# Substitutions in a minibinder against YtrA

The target was the HTH-type transcriptional repressor YtrA from Planctomycetota.

Target sequence: MLFTIDPSNGVAIYLQIVRQIKFAIAERTLRPGQLLPSVRALSQQMTVNPNTVTRALQDLQAEGIVETLRGKGMVVCDGATATCRVQRKEIIADRIAGVLTEALSAGLSEKEVQQIVSRKLKALEGKVDVISSPAPD

Starting binder sequence: SRAEMEDRIIETYKLAEDVMRRDADGKRRILAYIEQAFDRVEAGDYDGARASLRRVLEIVRNA

Predicted complex (target, then binder):
């Protein structure tokens, strides 16, 4: 999975890192017992300060999603896949709820919101299937 | 009804949270059944997924 950070989407950068690692675990791109990339490697891949990566990894460790394997780095914990699959739906549901609240507060009716969502989902059809890089040259 | 089954898995997970906090062996068993339930839903085996969730609830009841 390509790790990407959007500084302008309203979510703190360290939380974006936490979420992308959780989503990778939920999708089994990172599996229980697997080593995470190092802090340096993640910092380079995401173009993010290493201290921010360290904070994100500490949060993941505090949640029991990853743990230190002495002399090796950080590994994905047993059971993390199930936990992250639950959390993924909650994270996405919470972001959608925030957008819905904003739309209703701005005066849109429920019907107008449903129409907007339907149009946006239709526009994304076929574009969201798999956002994996084609093979590079 | 994939969405309904996924919502039941999440609800069952939340019912088990207290047991998972206080019992490491219970946590390991519960998470294994939750993962099994997700896998069974993906395979279209909704009866199997329900059975997996019943095992979680049994662990919670006996805790």
């Amino acid at each position: 999975m390509l790790f990407t950070i959007d500084p302008s989407n309203g979510v703190a950068i360290y939380l974006q890192i936490v979420r992308q690692i959780k989503f990778a675990i939920a999708e089994r791109t990172l599996r229980p017992g697997q080593l995470l990339p190092s802090v340096r490697a993640l910092s380079q891949q995401m173009t993010v300060n290493p201290n921010t990566v360290t904070r994100a990894l500490q949060d993941l460790q505090a949640e029991g999603i990853v743990e230190t394997l002495r002399g090796k780095g950080m590994v994905v914990c047993d059971g993390a896949t199930a936990t992250c699959r639950v959390q993924r739906k909650e994270i996405i549901a919470d972001r959608i709820a925030g957008v819905l609240t904003e739309a209703l507060s701005a005066g849109l009716s429920e019907k107008e919101v449903q129409q907007i969502v339907s149009r946006k989902l239709k526009a994304l059809e076929g574009k969201v299937d798999v956002i994996s890089s084609p093979a590079p040259d | 009804s994939r969405a309904e089954m996924e919502d039941r898995i999440i609800e069952t997970y939340k019912l088990a949270e207290d047991v998972m906090r206080r019992d490491a062996d219970g946590k390991r068993r519960i998470l294994a059944y939750i993962e099994q339930a997700f896998d069974r839903v993906e395979a279209g085996d909704y009866d199997g997924a329900r059975a997996s969730l019943r095992r979680v609830l049994e662990i919670v009841r006996n805790a």

Every structure and binding outcome described here was computed, not measured.

## Design 1: Asp7Ser and Phe38Gly

In the starting binder, which served as the reference, Asp7 on helix 1 formed a salt bridge with target Lys89, and Phe38 on helix 2 lay against target Arg85 and Val86. The design scored below the reference. Neither new residue kept a steady contact, so lost charge pairing, lost packing or glycine's tendency to loosen helices could have been responsible.

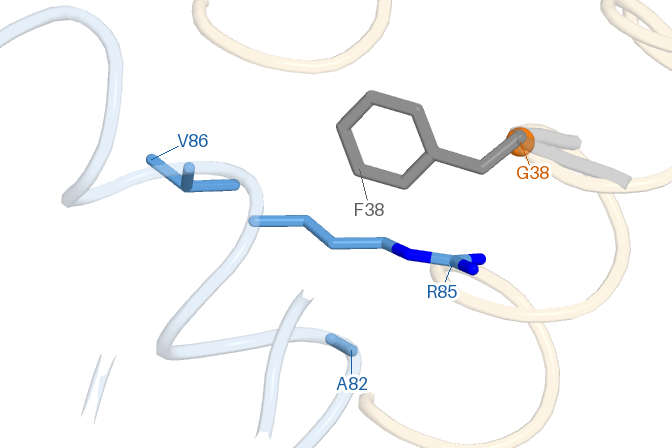
Phe38Gly, with the old side chain in gray, the new residue in orange, and target Ala82, Arg85 and Val86 in blue. Each close-up shows one of several predicted models, with close polar atoms joined by dashes; the description keeps to bonds found in a majority of the models.

## Design 2: Glu6Lys and Tyr13Phe

On binder helix 1, Glu6 paired with target Lys89, while Tyr13 rested on target Thr83 and Val86. Predicted affinity decreased sharply. The binder could not be placed reliably, so contacts offered no explanation, although repulsion between the new lysine and target Lys89 was plausible.

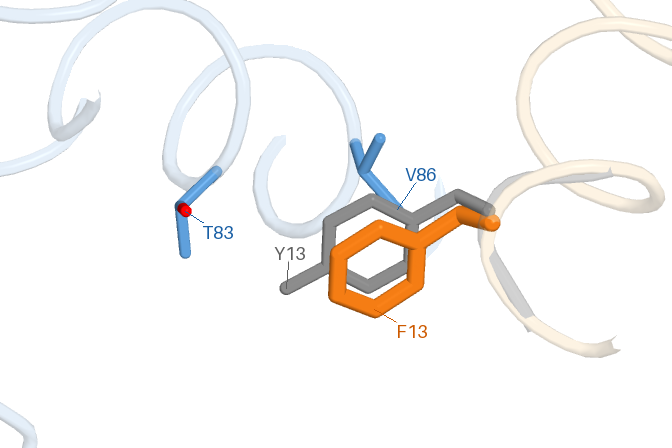
Tyr13Phe near target Thr83 and Val86, with the variant overlaid on the earlier pose.

## Design 3: Tyr13His and Glu35Thr

Binder Tyr13 covered target Thr83 and Val86, and Glu35 on helix 2 formed a salt bridge with target Arg28 while touching Thr81. This design underperformed the reference in silico. Its binding pose was uncertain, leaving it unclear whether the smaller ring or the missing charge mattered.

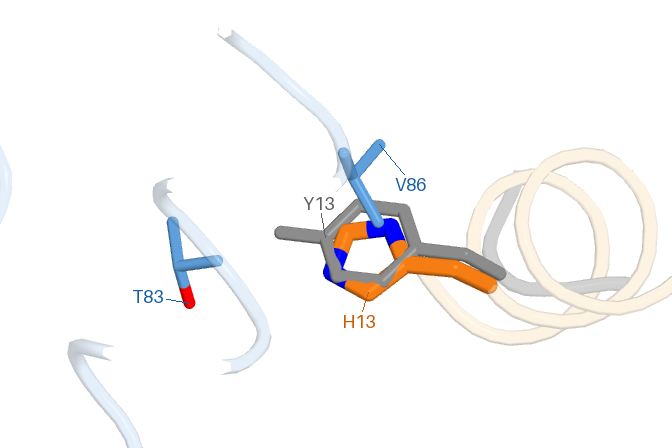
Tyr13His beside target Thr83 and Val86.

## Design 4: Ile10Val and Glu35Asp

Ile10 on binder helix 1 sat against target Val86 and Lys89, and Glu35 reached target Arg28 and Thr81. With each side chain a carbon smaller, the design was predicted to bind much more tightly and became the reference.

Val10 kept the same partners. Asp35 retained the glutamate's contacts, added a salt bridge to target Arg85 and touched target Ala82. The shorter acid probably fitted better between the arginines, though its effect could not be separated from valine's.

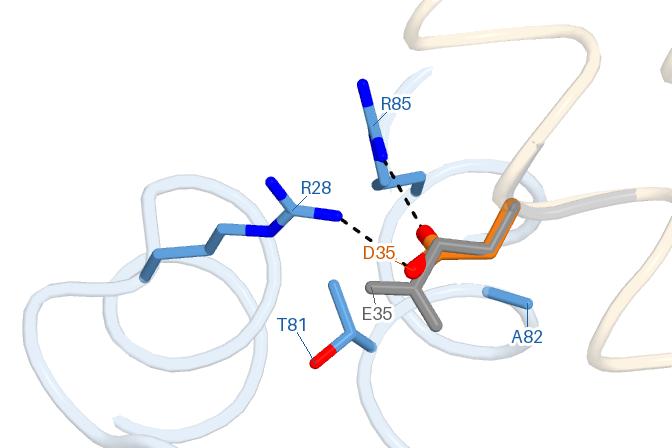
Glu35Asp among target Arg28, Thr81, Ala82 and Arg85, with the old binder overlaid on the new pose.

## Design 5: Asp35Gly and Arg50Ile

Binder Asp35 engaged target Arg28, Thr81, Ala82 and Arg85, whereas Arg50 on helix 3 had no lasting target contact. The design scored far below the reference. Gly35 only grazed target Ala82, binder Leu31 lost its contact with that alanine, and Ile50 stayed off the interface. Losing the aspartate's salt bridges was the likeliest cause.

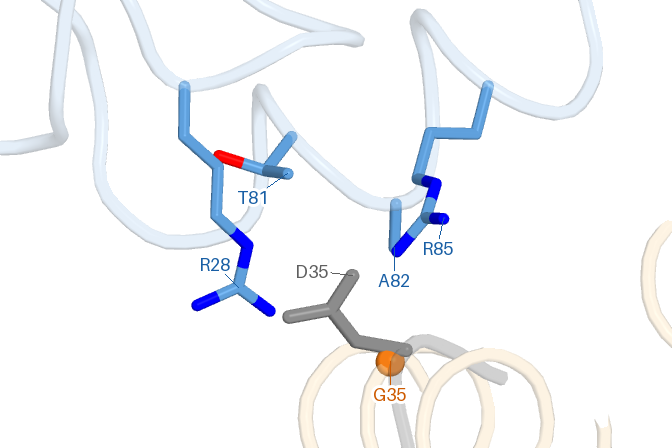
Asp35Gly with target Arg28, Thr81, Ala82 and Arg85.

## Design 6: Tyr13Met and Leu31Ser

In the reference, Tyr13 leaned on target Val86, and Leu31 on helix 2 covered target Gly79 and Ala82. A large decrease in predicted affinity followed.

Met13 reached target Ala82, Thr83 and Val86, but Ser31 hardly met the leucine's former partners. Binder Asp35 gained a hydrogen bond to the target Ala82 backbone but lost its salt bridge to Arg28, and binder Asp7 lost its pairing with target Lys89. Serine may have been too small and polar to hold this edge in place.

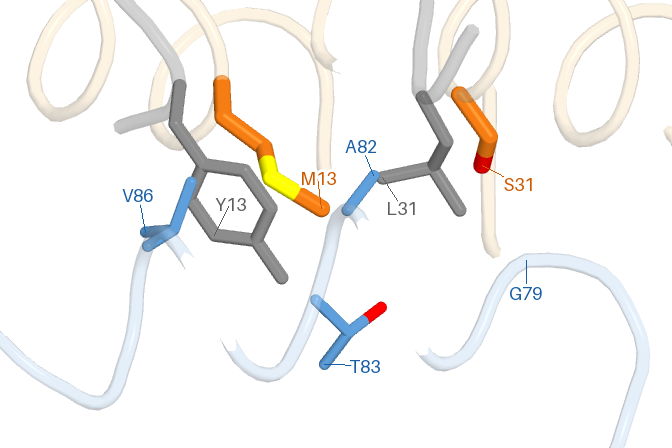
Tyr13Met and Leu31Ser against target Gly79, Ala82, Thr83 and Val86.

## Design 7: Lys14His and Leu15Gln

On binder helix 1, Lys14 formed a salt bridge with target Glu90, and Leu15 had no steady partner on the target. The design outperformed the reference in silico and replaced it.

His14 lay against target Glu90 and hydrogen-bonded to it, and binder Val10 now touched that glutamate too. A closer fit there may have outweighed the lost salt bridge. Gln15 stayed clear of the target, but could have helped indirectly.

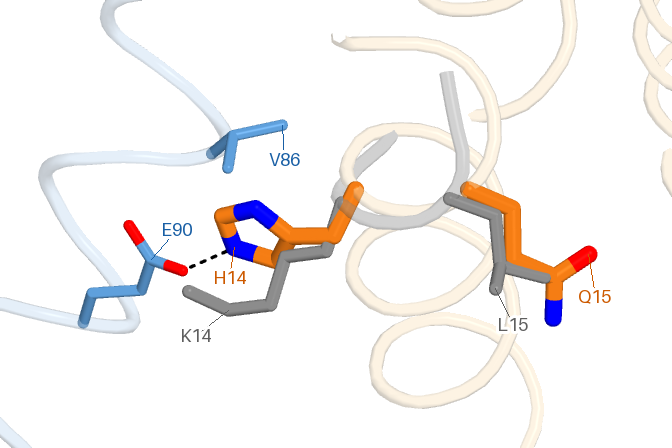
Lys14His and Leu15Gln with target Val86 and Glu90.

## Design 8: His14Arg and Asp35Glu

Binder His14 hydrogen-bonded to target Glu90. Asp35 paired with target Arg28 and Arg85, and in this reference also shared a backbone hydrogen bond with Arg85. The design was predicted to bind far more weakly.

Arg14 made a salt bridge to target Glu90, but Glu35 lost target Arg85 and Ala82, and binder Glu6 no longer lay against target Lys89. The longer acid seemed a poorer fit, although the arginine could have shared the blame.

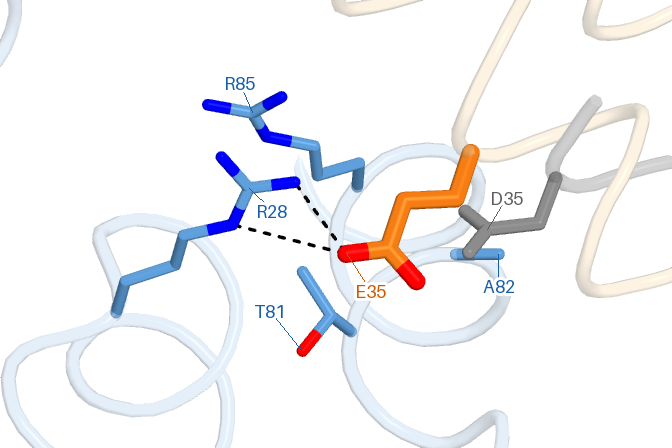
Asp35Glu beside target Arg28, Thr81, Ala82 and Arg85.

## Design 9: Val10Ile and Asp35Glu

Binder Val10 touched target Val86, Lys89 and Glu90, while Asp35 spanned target Arg28 and Arg85. Predicted affinity decreased. Ile10 lacked the contact with target Glu90, and Glu35 held only target Arg28 and Thr81. This reversal of design 4 suggested that the smaller pair still fitted better with His14 and Gln15 in the binder.

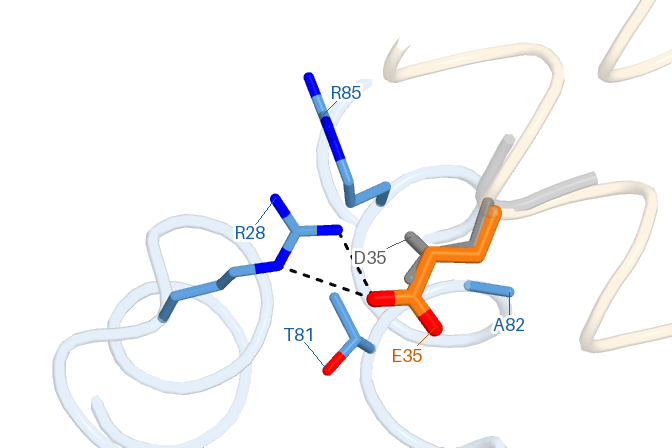
Asp35Glu and the surrounding target Arg28, Thr81, Ala82 and Arg85.

## Design 10: Asp23Ser and Glu42Asp

Asp23 sat in a binder loop off the interface, and Glu42 on helix 2 paired with target Arg85. The result scored below the reference. Ser23 made no steady target contact and Asp42 kept the salt bridge, so the contacts did not explain the decline.

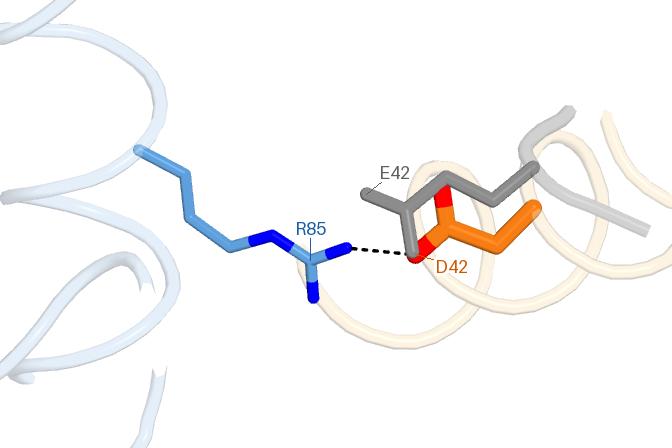
Glu42Asp next to target Arg85.

## Design 11: Ala24Pro and Val41Ala

Neither Ala24 nor Val41, both on binder helix 2, consistently touched the target. Predicted affinity was essentially unchanged, and the reference was kept. The new residues also stayed off the interface. Proline was perhaps tolerated because it sat at the beginning of the helix, where it is least disruptive.

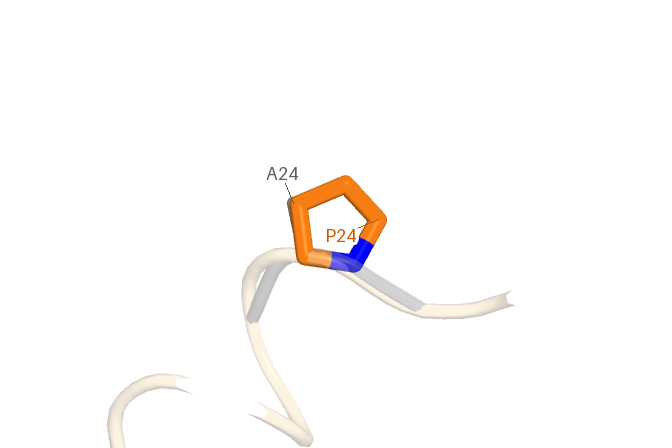
Ala24Pro, with the old binder overlaid on the new pose and no target residue near enough to draw.

## Design 12: Glu6Ile and Asp7Trp

Binder Glu6 lay along target Lys89 and formed a salt bridge with it, while Asp7 only brushed that lysine. In silico, the design underperformed the reference. Ile6 still touched target Lys89, and Trp7 spread over target Lys89, Glu90 and Ala93. The added nonpolar contact apparently did not make up for the lost charge pair.

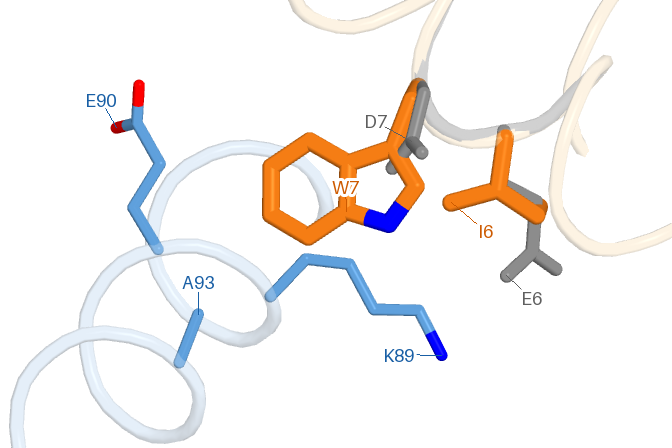
Asp7Trp and Glu6Ile near target Lys89, Glu90 and Ala93, with the old binder overlaid on the new pose.

## Design 13: Leu31Tyr and Phe38Trp

On binder helix 2, Leu31 met target Gly79 and Ala82, and Phe38 met target Arg85 and Val86. This combination scored far below the reference.

Tyr31 extended to target Asp78, and new hydrogen bonds joined binder Tyr13 to target Thr83 and binder Asp35 to the target Ala82 backbone. However, Trp38 lost target Val86, and Asp35 lost its salt bridge with target Arg28. The bulkier rings probably disturbed more valuable interactions than they created.

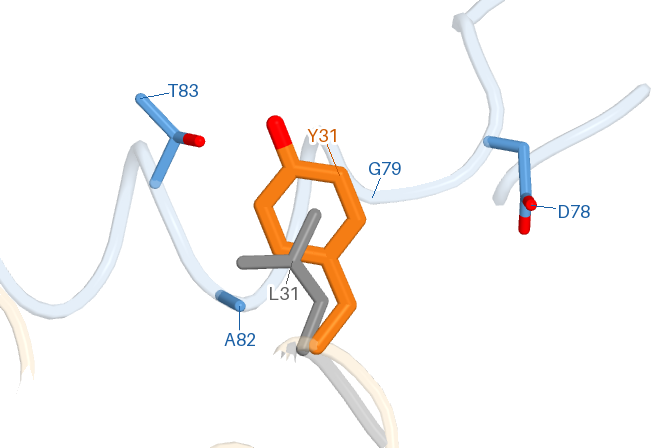
Leu31Tyr by target Asp78, Gly79, Ala82 and Thr83, with the old binder overlaid on the new pose.

## Design 14: His14Lys and Asp35Glu

Binder His14 was hydrogen-bonded to target Glu90, and Asp35 linked target Arg28 and Arg85. Predicted affinity decreased steeply. Lys14 formed a salt bridge with target Glu90, but Glu35 again missed target Arg85 and Ala82. Binder Val10 and Leu31 also parted from target Glu90 and Ala82, respectively. Together with designs 8 and 9, this pointed to Asp35Glu as harmful, though it was not tested alone.

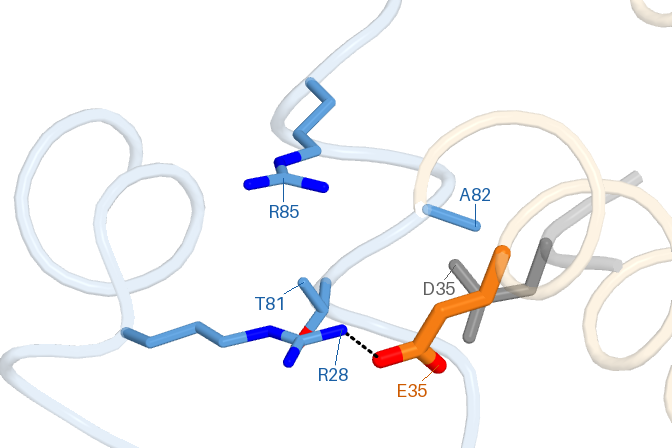
Asp35Glu shown with target Arg28, Thr81, Ala82 and Arg85.

## Design 15: Phe38Trp and Glu42Trp

Binder Phe38 rested on target Arg85 and Val86, and Glu42, a helical turn away, paired with the same arginine. The design underperformed in silico by a wide margin.

Trp38 kept the phenylalanine's partners, adding target Lys89 and a hydrogen bond to the target Ala82 backbone. Trp42 merely skimmed target Arg88 and Pro134, and binder Asp35 lost target Thr81. The missing salt bridge at position 42 was a likely cost, possibly compounded by crowding.

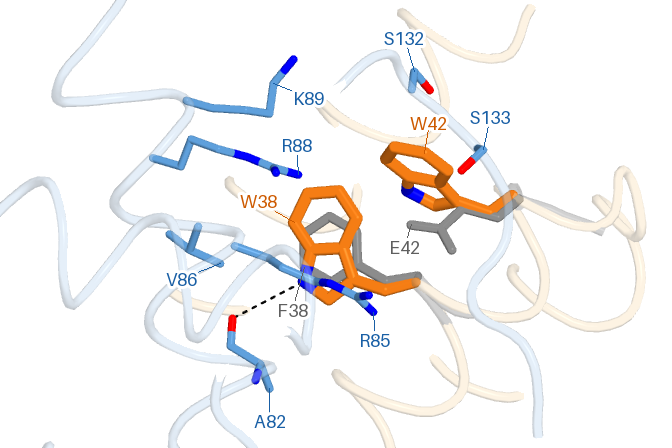
Phe38Trp and Glu42Trp near target Ala82, Arg85, Val86, Arg88 and Lys89, with the old binder overlaid on the new pose.

## Design 16: Asp35Arg and Glu42Asp

Binder Asp35 and Glu42 both paired with target Arg85, and Asp35 also with target Arg28. Much weaker binding was predicted. The binder shifted, neither new residue held a steady contact, and binder Asp39 lost its salt bridge to target Arg85. A positive charge facing the target's arginines probably repelled them.

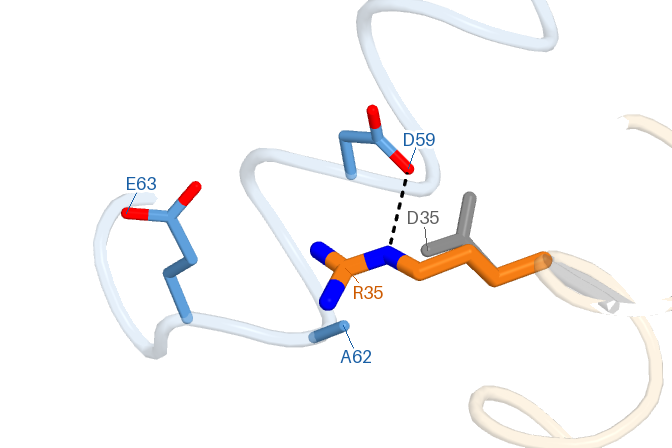
Asp35Arg with target Asp59, Ala62 and Glu63, with the old binder overlaid on the new pose.

## Design 17: Glu6Ile and Val10Phe

Binder Glu6 formed a salt bridge with target Lys89, and Val10 nestled against target Val86, Lys89 and Glu90. The design scored far below the reference. Ile6 touched the lysine without pairing with its charge, and Phe10 lost target Glu90. Since design 12 shared Glu6Ile and fell less, phenylalanine may have been too bulky here.

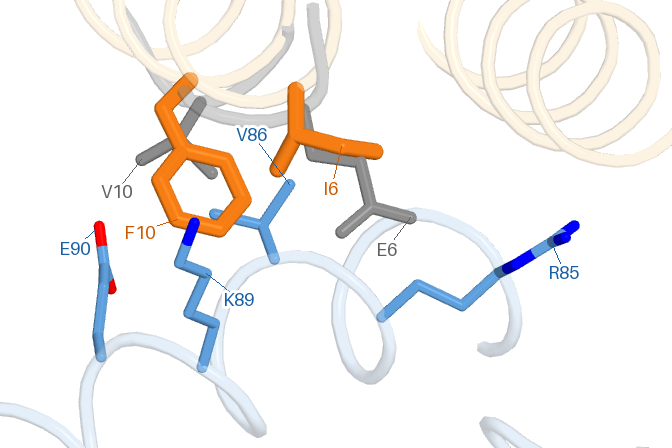
Val10Phe and Glu6Ile beside target Arg85, Val86, Lys89 and Glu90.

## What the predictions favored

Design 7 was the best overall, carrying Ile10Val, Lys14His, Leu15Gln and Glu35Asp. It scored far above the starting binder, and its interface was predicted with confidence.

Final binder sequence: SRAEMEDRIVETYHQAEDVMRRDADGKRRILAYIDQAFDRVEAGDYDGARASLRRVLEIVRNA

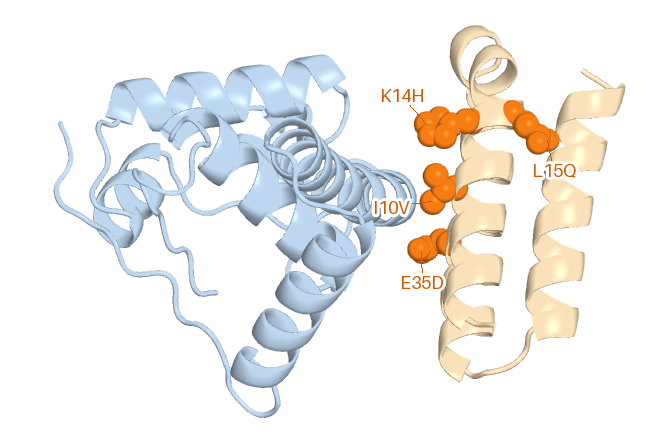
The final complex, with the target in pale blue, the binder in pale orange and the side chains that differ from the start as orange spheres.

The predictions favored an acidic face on binder helix 2, with Asp35 and Asp39 pairing with target Arg28 and Arg85, and Glu42 with Arg85. Position 35 gave the most consistent signal, as every design that replaced its aspartate fared worse. Beside these acids, the best model used nonpolar side chains: Leu31 over target Gly79 and Ala82, Ile34 on target Ala82, and Phe38 on target Arg85 and Val86.

On binder helix 1, the favored set was an acid at position 6 for target Lys89, a compact valine at 10, tyrosine at 13 over target Thr83 and Val86, and a hydrogen-bonding histidine at 14 for target Glu90.

The predictions argued against removing or reversing the charges at binder positions 6, 35 and 42, trimming 31 or 38 to very small residues, and adding bulkier rings at 10, 31 or 38. Extra contacts did not rescue designs that gave up salt bridges to the target's arginines. Because substitutions came in pairs, and binder Ile34 and Asp39 were never varied, these preferences for individual positions remained inferences.